# Reading the interface between a minibinder and a Streptomyces SH3 protein

The target is an SH3 domain-containing protein from Streptomyces, possibly just one domain of it. The binder is a helical minibinder of 69 residues.

Target sequence: MKIRRALATAAATAALAGGLTAAPATADTNAAAVTCNGWGTHTDVDDWDEVRWDIPRAYIRSGPYAECSSEYTLGSAALVDISCYVVNDYGRKWTYVVYHTQGYIFHGWVYDVNLTYGGSRRAC

Starting binder: MSALERFLRYLDSPDFRRLIDAVHAGGKPSAADLAFALAVFRRLRGLYRSMSEEDKRRARSEYARVLNQ

The target's site combines exposed aromatic rings (W48, W53, Y117), acidic groups (D47, E50, D81) and a small nonpolar patch (A77, A78, L79) near H100. W53 and Y117 lie in loops, and the rest lie in strands.

Each candidate is made from the current lead, the best design so far, and compared with it. Every structure and every effect on binding is inferred from computer predictions, not measured.

## 1. A22->L and A37->V

Binder A22 in helix 2 and A37 in helix 3 both rest against target W53. How is predicted binding affected by enlarging them to leucine and valine?

Result: Positively, and this candidate becomes the current lead. Both new side chains meet W53, while binder L19 and V23 ease away from it and P29 leaves target D54. The larger groups probably cover the ring better, though neither can be credited alone.

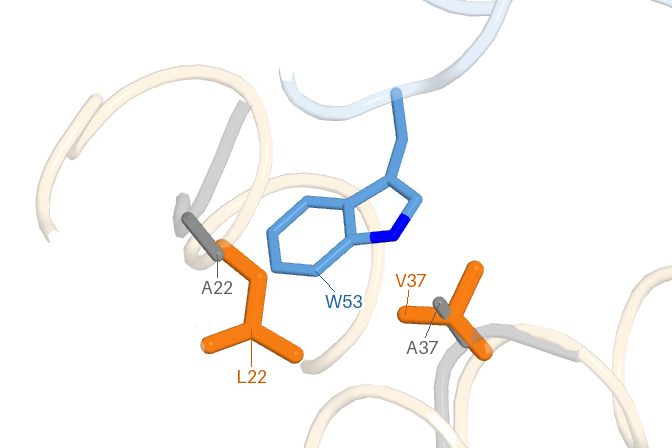
A22->L and A37->V beside target W53, with old side chains gray, new ones orange and target residues blue. Each close-up shows one of several predicted models, with close polar atoms joined by dashes; some don't hold up in repeat predictions, and the text doesn't count them.

## 2. R60->S and L67->V

In binder helix 4, R60 forms a salt bridge with target D81 and lies against L79 and H100. Binder L67 touches target A77. Would serine and valine here be a step backward?

Result: Yes, predicted binding worsens sharply, and the lead stands. No reliable bound arrangement emerges. Serine cannot form the salt bridge and valine has less reach than leucine, so either could be responsible.

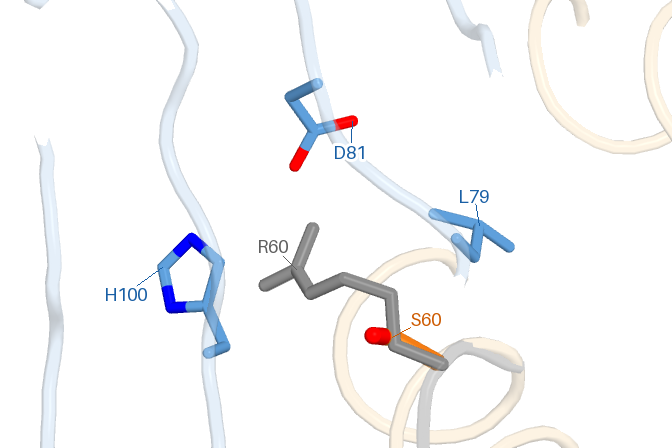
R60->S, overlaid on the earlier design's pose, with target L79, D81 and H100.

## 3. D33->P and L34->F

Binder D33 and L34, early in helix 3, only graze target W53. Would proline and phenylalanine strengthen the binder's grip?

Result: No, predicted binding stays roughly where it was, and neither mutation is kept. P33 makes no lasting contact, and F34 still just brushes W53. An extra ring seems to offer little unless it settles against its partner.

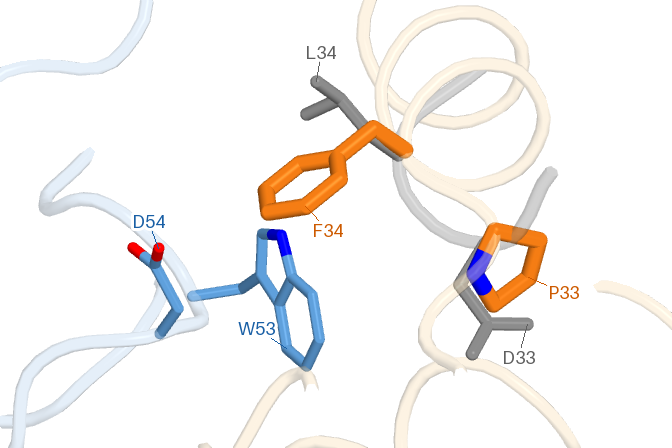
D33->P and L34->F near target W53 and D54.

## 4. P29->L and F41->E

Binder P29, in a loop, leans on target W53, while F41 in helix 3 sits against target E50 and A77. What do leucine at 29 and glutamate at 41 do to binding?

Result: They weaken it greatly in the prediction, so both are dropped. The binder can no longer be placed with confidence. Glutamate plausibly removes nonpolar cover and repels E50, although the loop mutation may contribute.

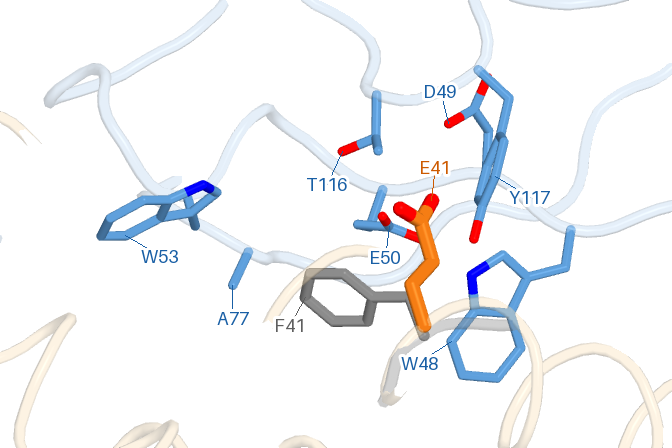
F41->E, overlaid on the earlier design's pose, among target residues including E50, W53 and A77.

## 5. L22->F and L67->V

Binder L22 covers part of target W53, and binder L67 meets target A77. Would phenylalanine at 22 and valine at 67 set the binder back?

Result: Yes, modelled binding is far worse, and the lead is unchanged. There is no dependable pose to inspect. Phenylalanine may crowd W53, but L67->V, shared with candidate 2, is also suspect because valine is less suited to helices.

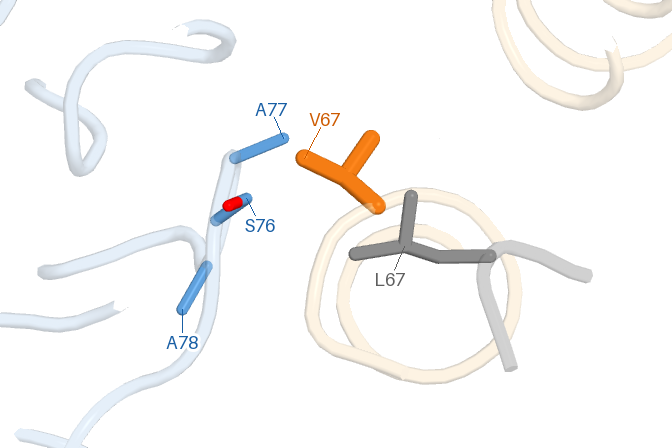
L67->V, overlaid on the earlier design's pose, with target S76, A77 and A78.

## 6. V23->K and R42->V

Binder V23 in helix 2 skims target W53, S76 and A77, and binder R42 in helix 3 lightly meets target Y117. Would lysine at 23 and valine at 42 tighten the hold?

Result: No, the predicted hold is about the same, and both are set aside. K23 rests on S76, V42 lies against Y117 with a backbone hydrogen bond to it, and binder L34 settles onto W53. These added contacts do not explain why nothing is gained.

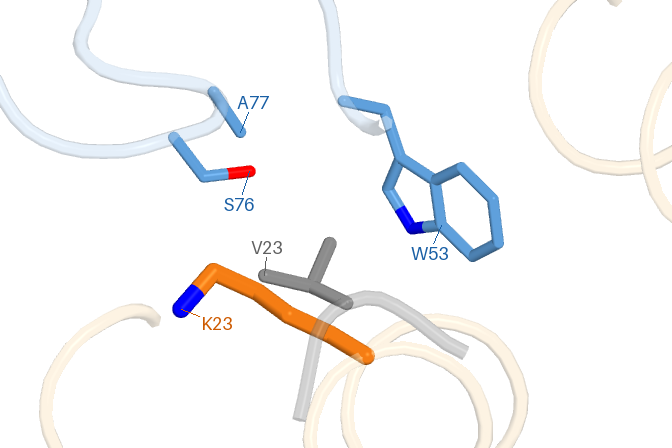
V23->K beside target W53, S76 and A77.

## 7. R45->A and R60->Q

Binder R45 in helix 3 forms a salt bridge with target D47, hydrogen-bonds to the W48 backbone and lies along W48 and Y117. Binder R60 pairs with target D81 beside L79 and H100. How does binding respond to alanine and glutamine in their places?

Result: Very negatively, by prediction, and the lead stays. No trustworthy pose is found. Removing both positive charges probably leaves the target's aspartates poorly matched, but each arginine's share is unknown.

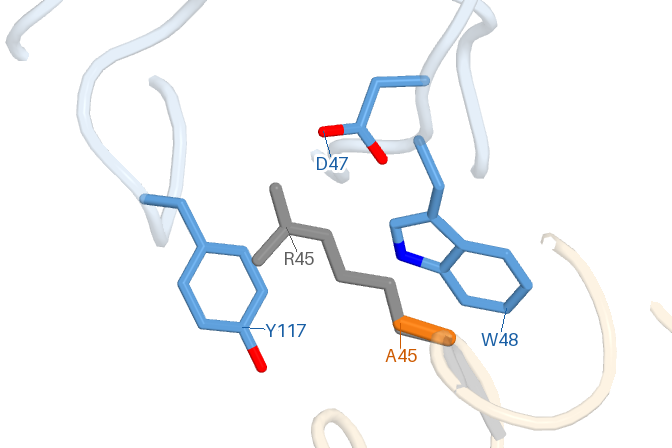
R45->A, overlaid on the earlier design's pose, with target D47, W48 and Y117.

## 8. P29->G and E53->P

The binder's loop residue P29 contacts target W53, whereas its own E53, at the start of helix 4, has no stable target contact. Would glycine at 29 and proline at 53 be a step backward?

Result: No, a large predicted step forward, giving a new current lead. G29 only grazes W53 and P53 stays clear of the target, but binder L34 now meets W53 and binder Y63 gains target W48. Glycine may let the loop relax, and proline may steady the helix's first turn. Either could seat the neighbouring residues better.

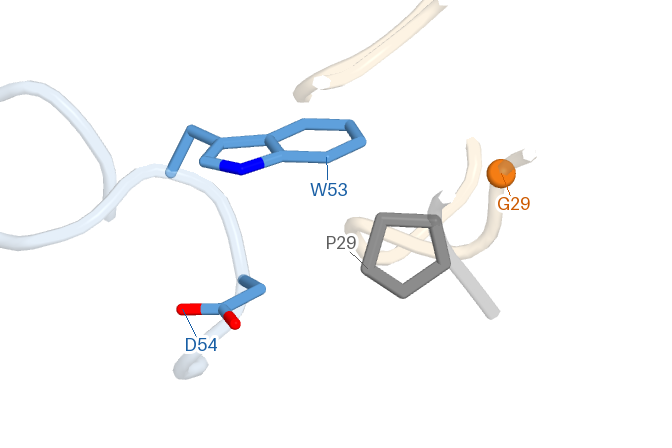
P29->G near target W53 and D54.

## 9. L34->A and R57->A

Binder L34 now rests on target W53, while R57 in helix 4 makes no consistent contact with the target. Would alanine at both positions strengthen the grip?

Result: Yes, it strengthens predicted binding, and both mutations join the current lead. A34 still touches W53, and A57 remains off the interface. The contacts offer no clear explanation, though alanine's preference for helices may help.

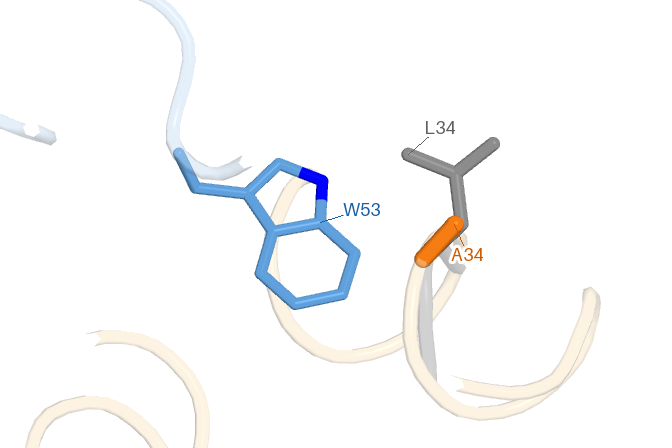
L34->A beside target W53.

## 10. F7->Q and F41->N

Binder F7 in helix 1 lies against target W48, and binder F41 spans target E50, W53 and A77. How is binding affected by exchanging these rings for glutamine and asparagine?

Result: Negatively, with a large predicted loss, so neither is kept. Q7 loses W48. N41 hydrogen-bonds to E50 but gives up W53 and A77, and binder R42 gains a backbone hydrogen bond to target Y117. The new polar bonds apparently cannot replace the lost nonpolar cover.

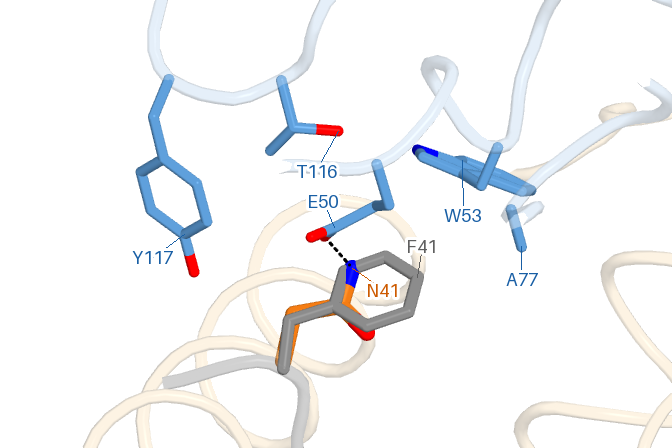
F41->N among target residues including E50, W53 and A77.

## 11. R45->D and Y48->N

Binder R45 engages target D47, W48 and Y117. One turn along helix 3, binder Y48 leans on target W48 and hydrogen-bonds to D81. Would aspartate at 45 and asparagine at 48 cost the binder ground?

Result: Yes, predicted binding worsens, and the lead holds. Both new residues still touch W48, D45 with a hydrogen bond, but the links to D81 and Y117 disappear and binder Y63 leaves W48. D45 also puts a negative charge beside D47, probably turning attraction into repulsion.

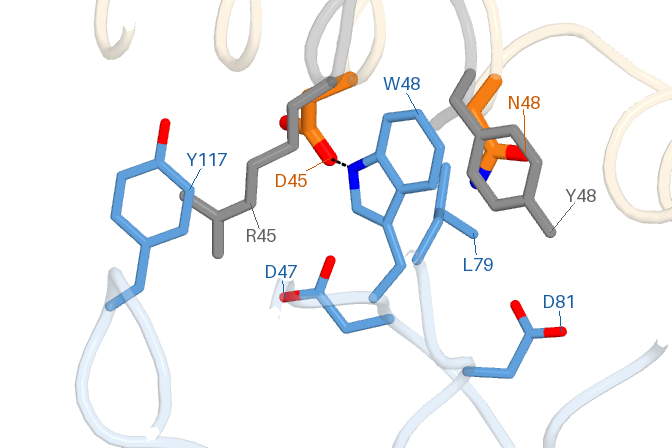
R45->D and Y48->N with target D47, W48, L79, D81 and Y117.

## 12. L22->M and F41->L

Binder L22 and F41 share target W53, and F41 also reaches E50 and A77. Would methionine at 22 and leucine at 41 give a firmer grip?

Result: No, computed binding stays about level, and the lead is retained. M22 keeps W53, while L41 keeps only E50. Comparison with candidates 4 and 10 suggests that nonpolar character matters more at 41 than the ring itself, although each carries a second mutation.

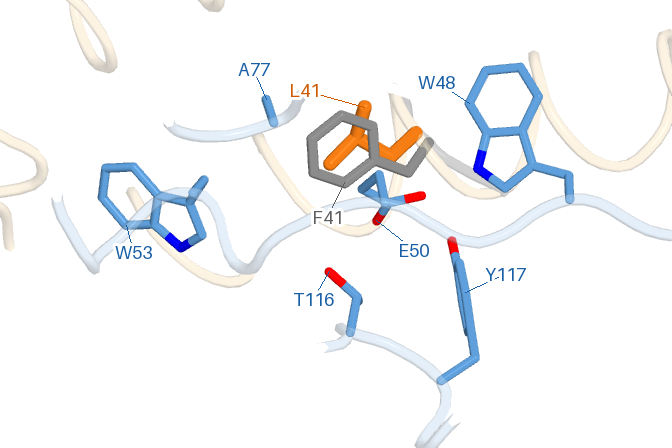
F41->L among target residues including W48, E50, W53 and A77.

## 13. F41->L and L67->F

Binder F41 and L67 both touch target A77, with F41 also meeting E50 and W53. How is binding affected when leucine at 41 comes with phenylalanine at 67?

Result: It isn't, really, according to the prediction, and neither is carried forward. L41 again holds only E50, F67 keeps A77, and binder V23 replaces L22 against W53. Position 67 appears to have room for a larger nonpolar group.

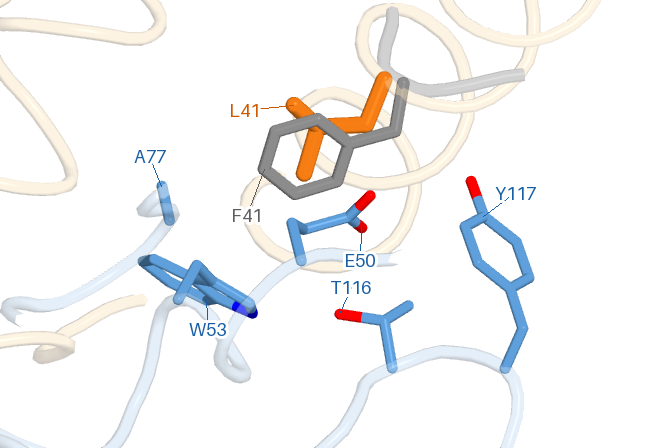
F41->L with target E50, W53, A77, T116 and Y117.

## 14. R49->D and Y63->V

Binder R49 in helix 3 forms a salt bridge with target D47. Binder Y63 in helix 4 contacts target W48 and L79 and hydrogen-bonds to the A77 backbone. Would aspartate at 49 and valine at 63 be a step backward?

Result: Yes, predicted binding falls steeply, and both are discarded. The binder's placement becomes uncertain. Aspartate would likely repel D47, and valine has neither tyrosine's reach nor its hydroxyl, so both may contribute.

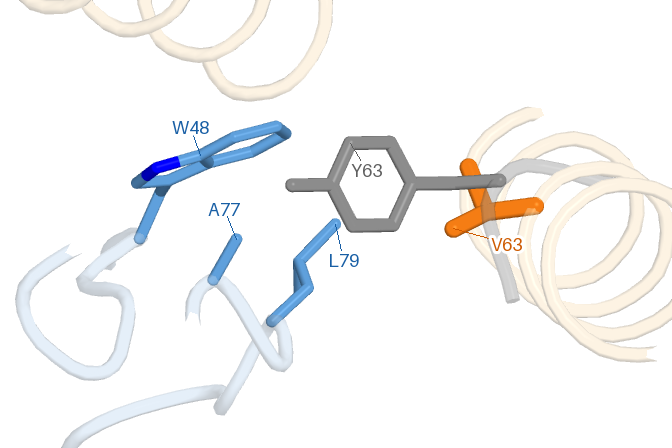
Y63->V, overlaid on the earlier design's pose, with target W48, A77 and L79.

## 15. R45->I and Y63->L

Binder R45 and Y63 both lie against target W48, with R45 also bonding to D47 and Y63 to the A77 backbone. Would isoleucine and leucine, respectively, strengthen the hold?

Result: No, they greatly weaken the predicted grip, and the lead remains. No convincing complex is obtained. Both side chains are purely nonpolar, which suggests that covering this region is insufficient without matching its polar groups.

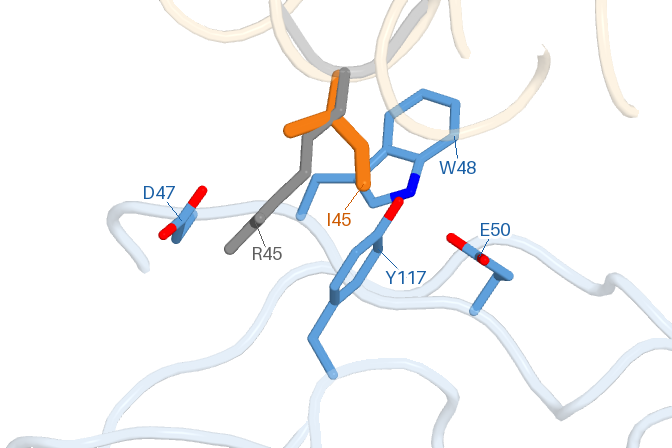
R45->I, overlaid on the earlier design's pose, with target D47, W48, E50 and Y117.

## 16. R60->W and L67->V

In the current lead, binder R60 pairs with target D81, lies along L79 and H100, and hydrogen-bonds to H100. Binder L67 meets target A77. How does binding fare with tryptophan at 60 and valine at 67?

Result: Far worse in the prediction, so neither is adopted. W60 spreads over target L79, D81, Y99 and H100 without the salt bridge or hydrogen bond. V67 keeps A77, and binder F41 loses target W53. The missing polar bonds are a plausible cause, but every candidate with L67->V fares badly, and that mutation is never tested alone.

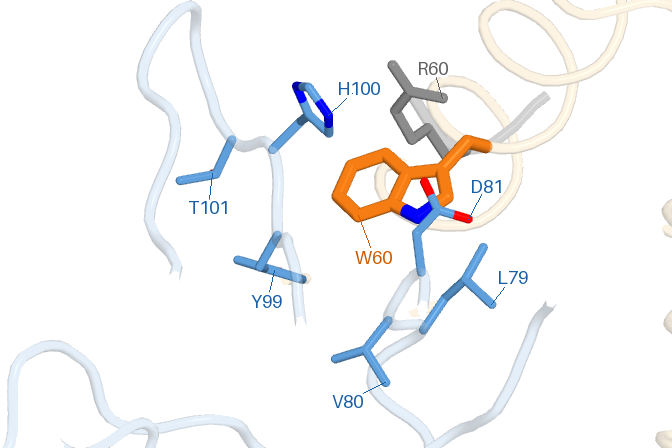
R60->W among target residues including L79, D81, Y99 and H100.

## What this target wants from a binder

The best design is candidate 9, predicted to bind far better than the start and modelled with a confident interface. It carries A22->L, P29->G, L34->A, A37->V, E53->P and R57->A.

Final binder: MSALERFLRYLDSPDFRRLIDLVHAGGKGSAADAAFVLAVFRRLRGLYRSMSPEDKARARSEYARVLNQ

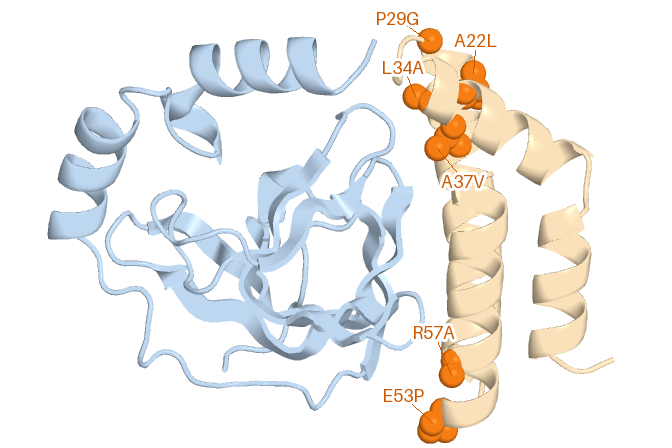
The final complex, with the target pale blue, the binder pale orange and side chains that differ from the start shown as orange spheres.

The predictions favor positive charge opposite the target's aspartates: binder R45 and R49 facing D47, and R60 facing D81. They also favor tyrosines at binder positions 48 and 63, which cover target W48 while hydrogen-bonding to D81 and the A77 backbone, respectively. Binder F7 and L44 complete the nonpolar surroundings of W48.

Around target W53, the favored surface is nonpolar and modest in size, with leucine or methionine at binder position 22, alanine at 34 and valine at 37. Phenylalanine or leucine appears to serve at 41 and 67. Glycine at 29 with proline at 53 is favored too, perhaps through the binder's shape.

The predictions argue against acidic residues facing target D47 or E50, polar replacements at binder positions 7 and 41, and trading the bonding arginines and tyrosines for side chains that only fill space. Valine at 67 also deserves caution. Because the mutations come in pairs, these preferences are firmer for the combinations than for any single position.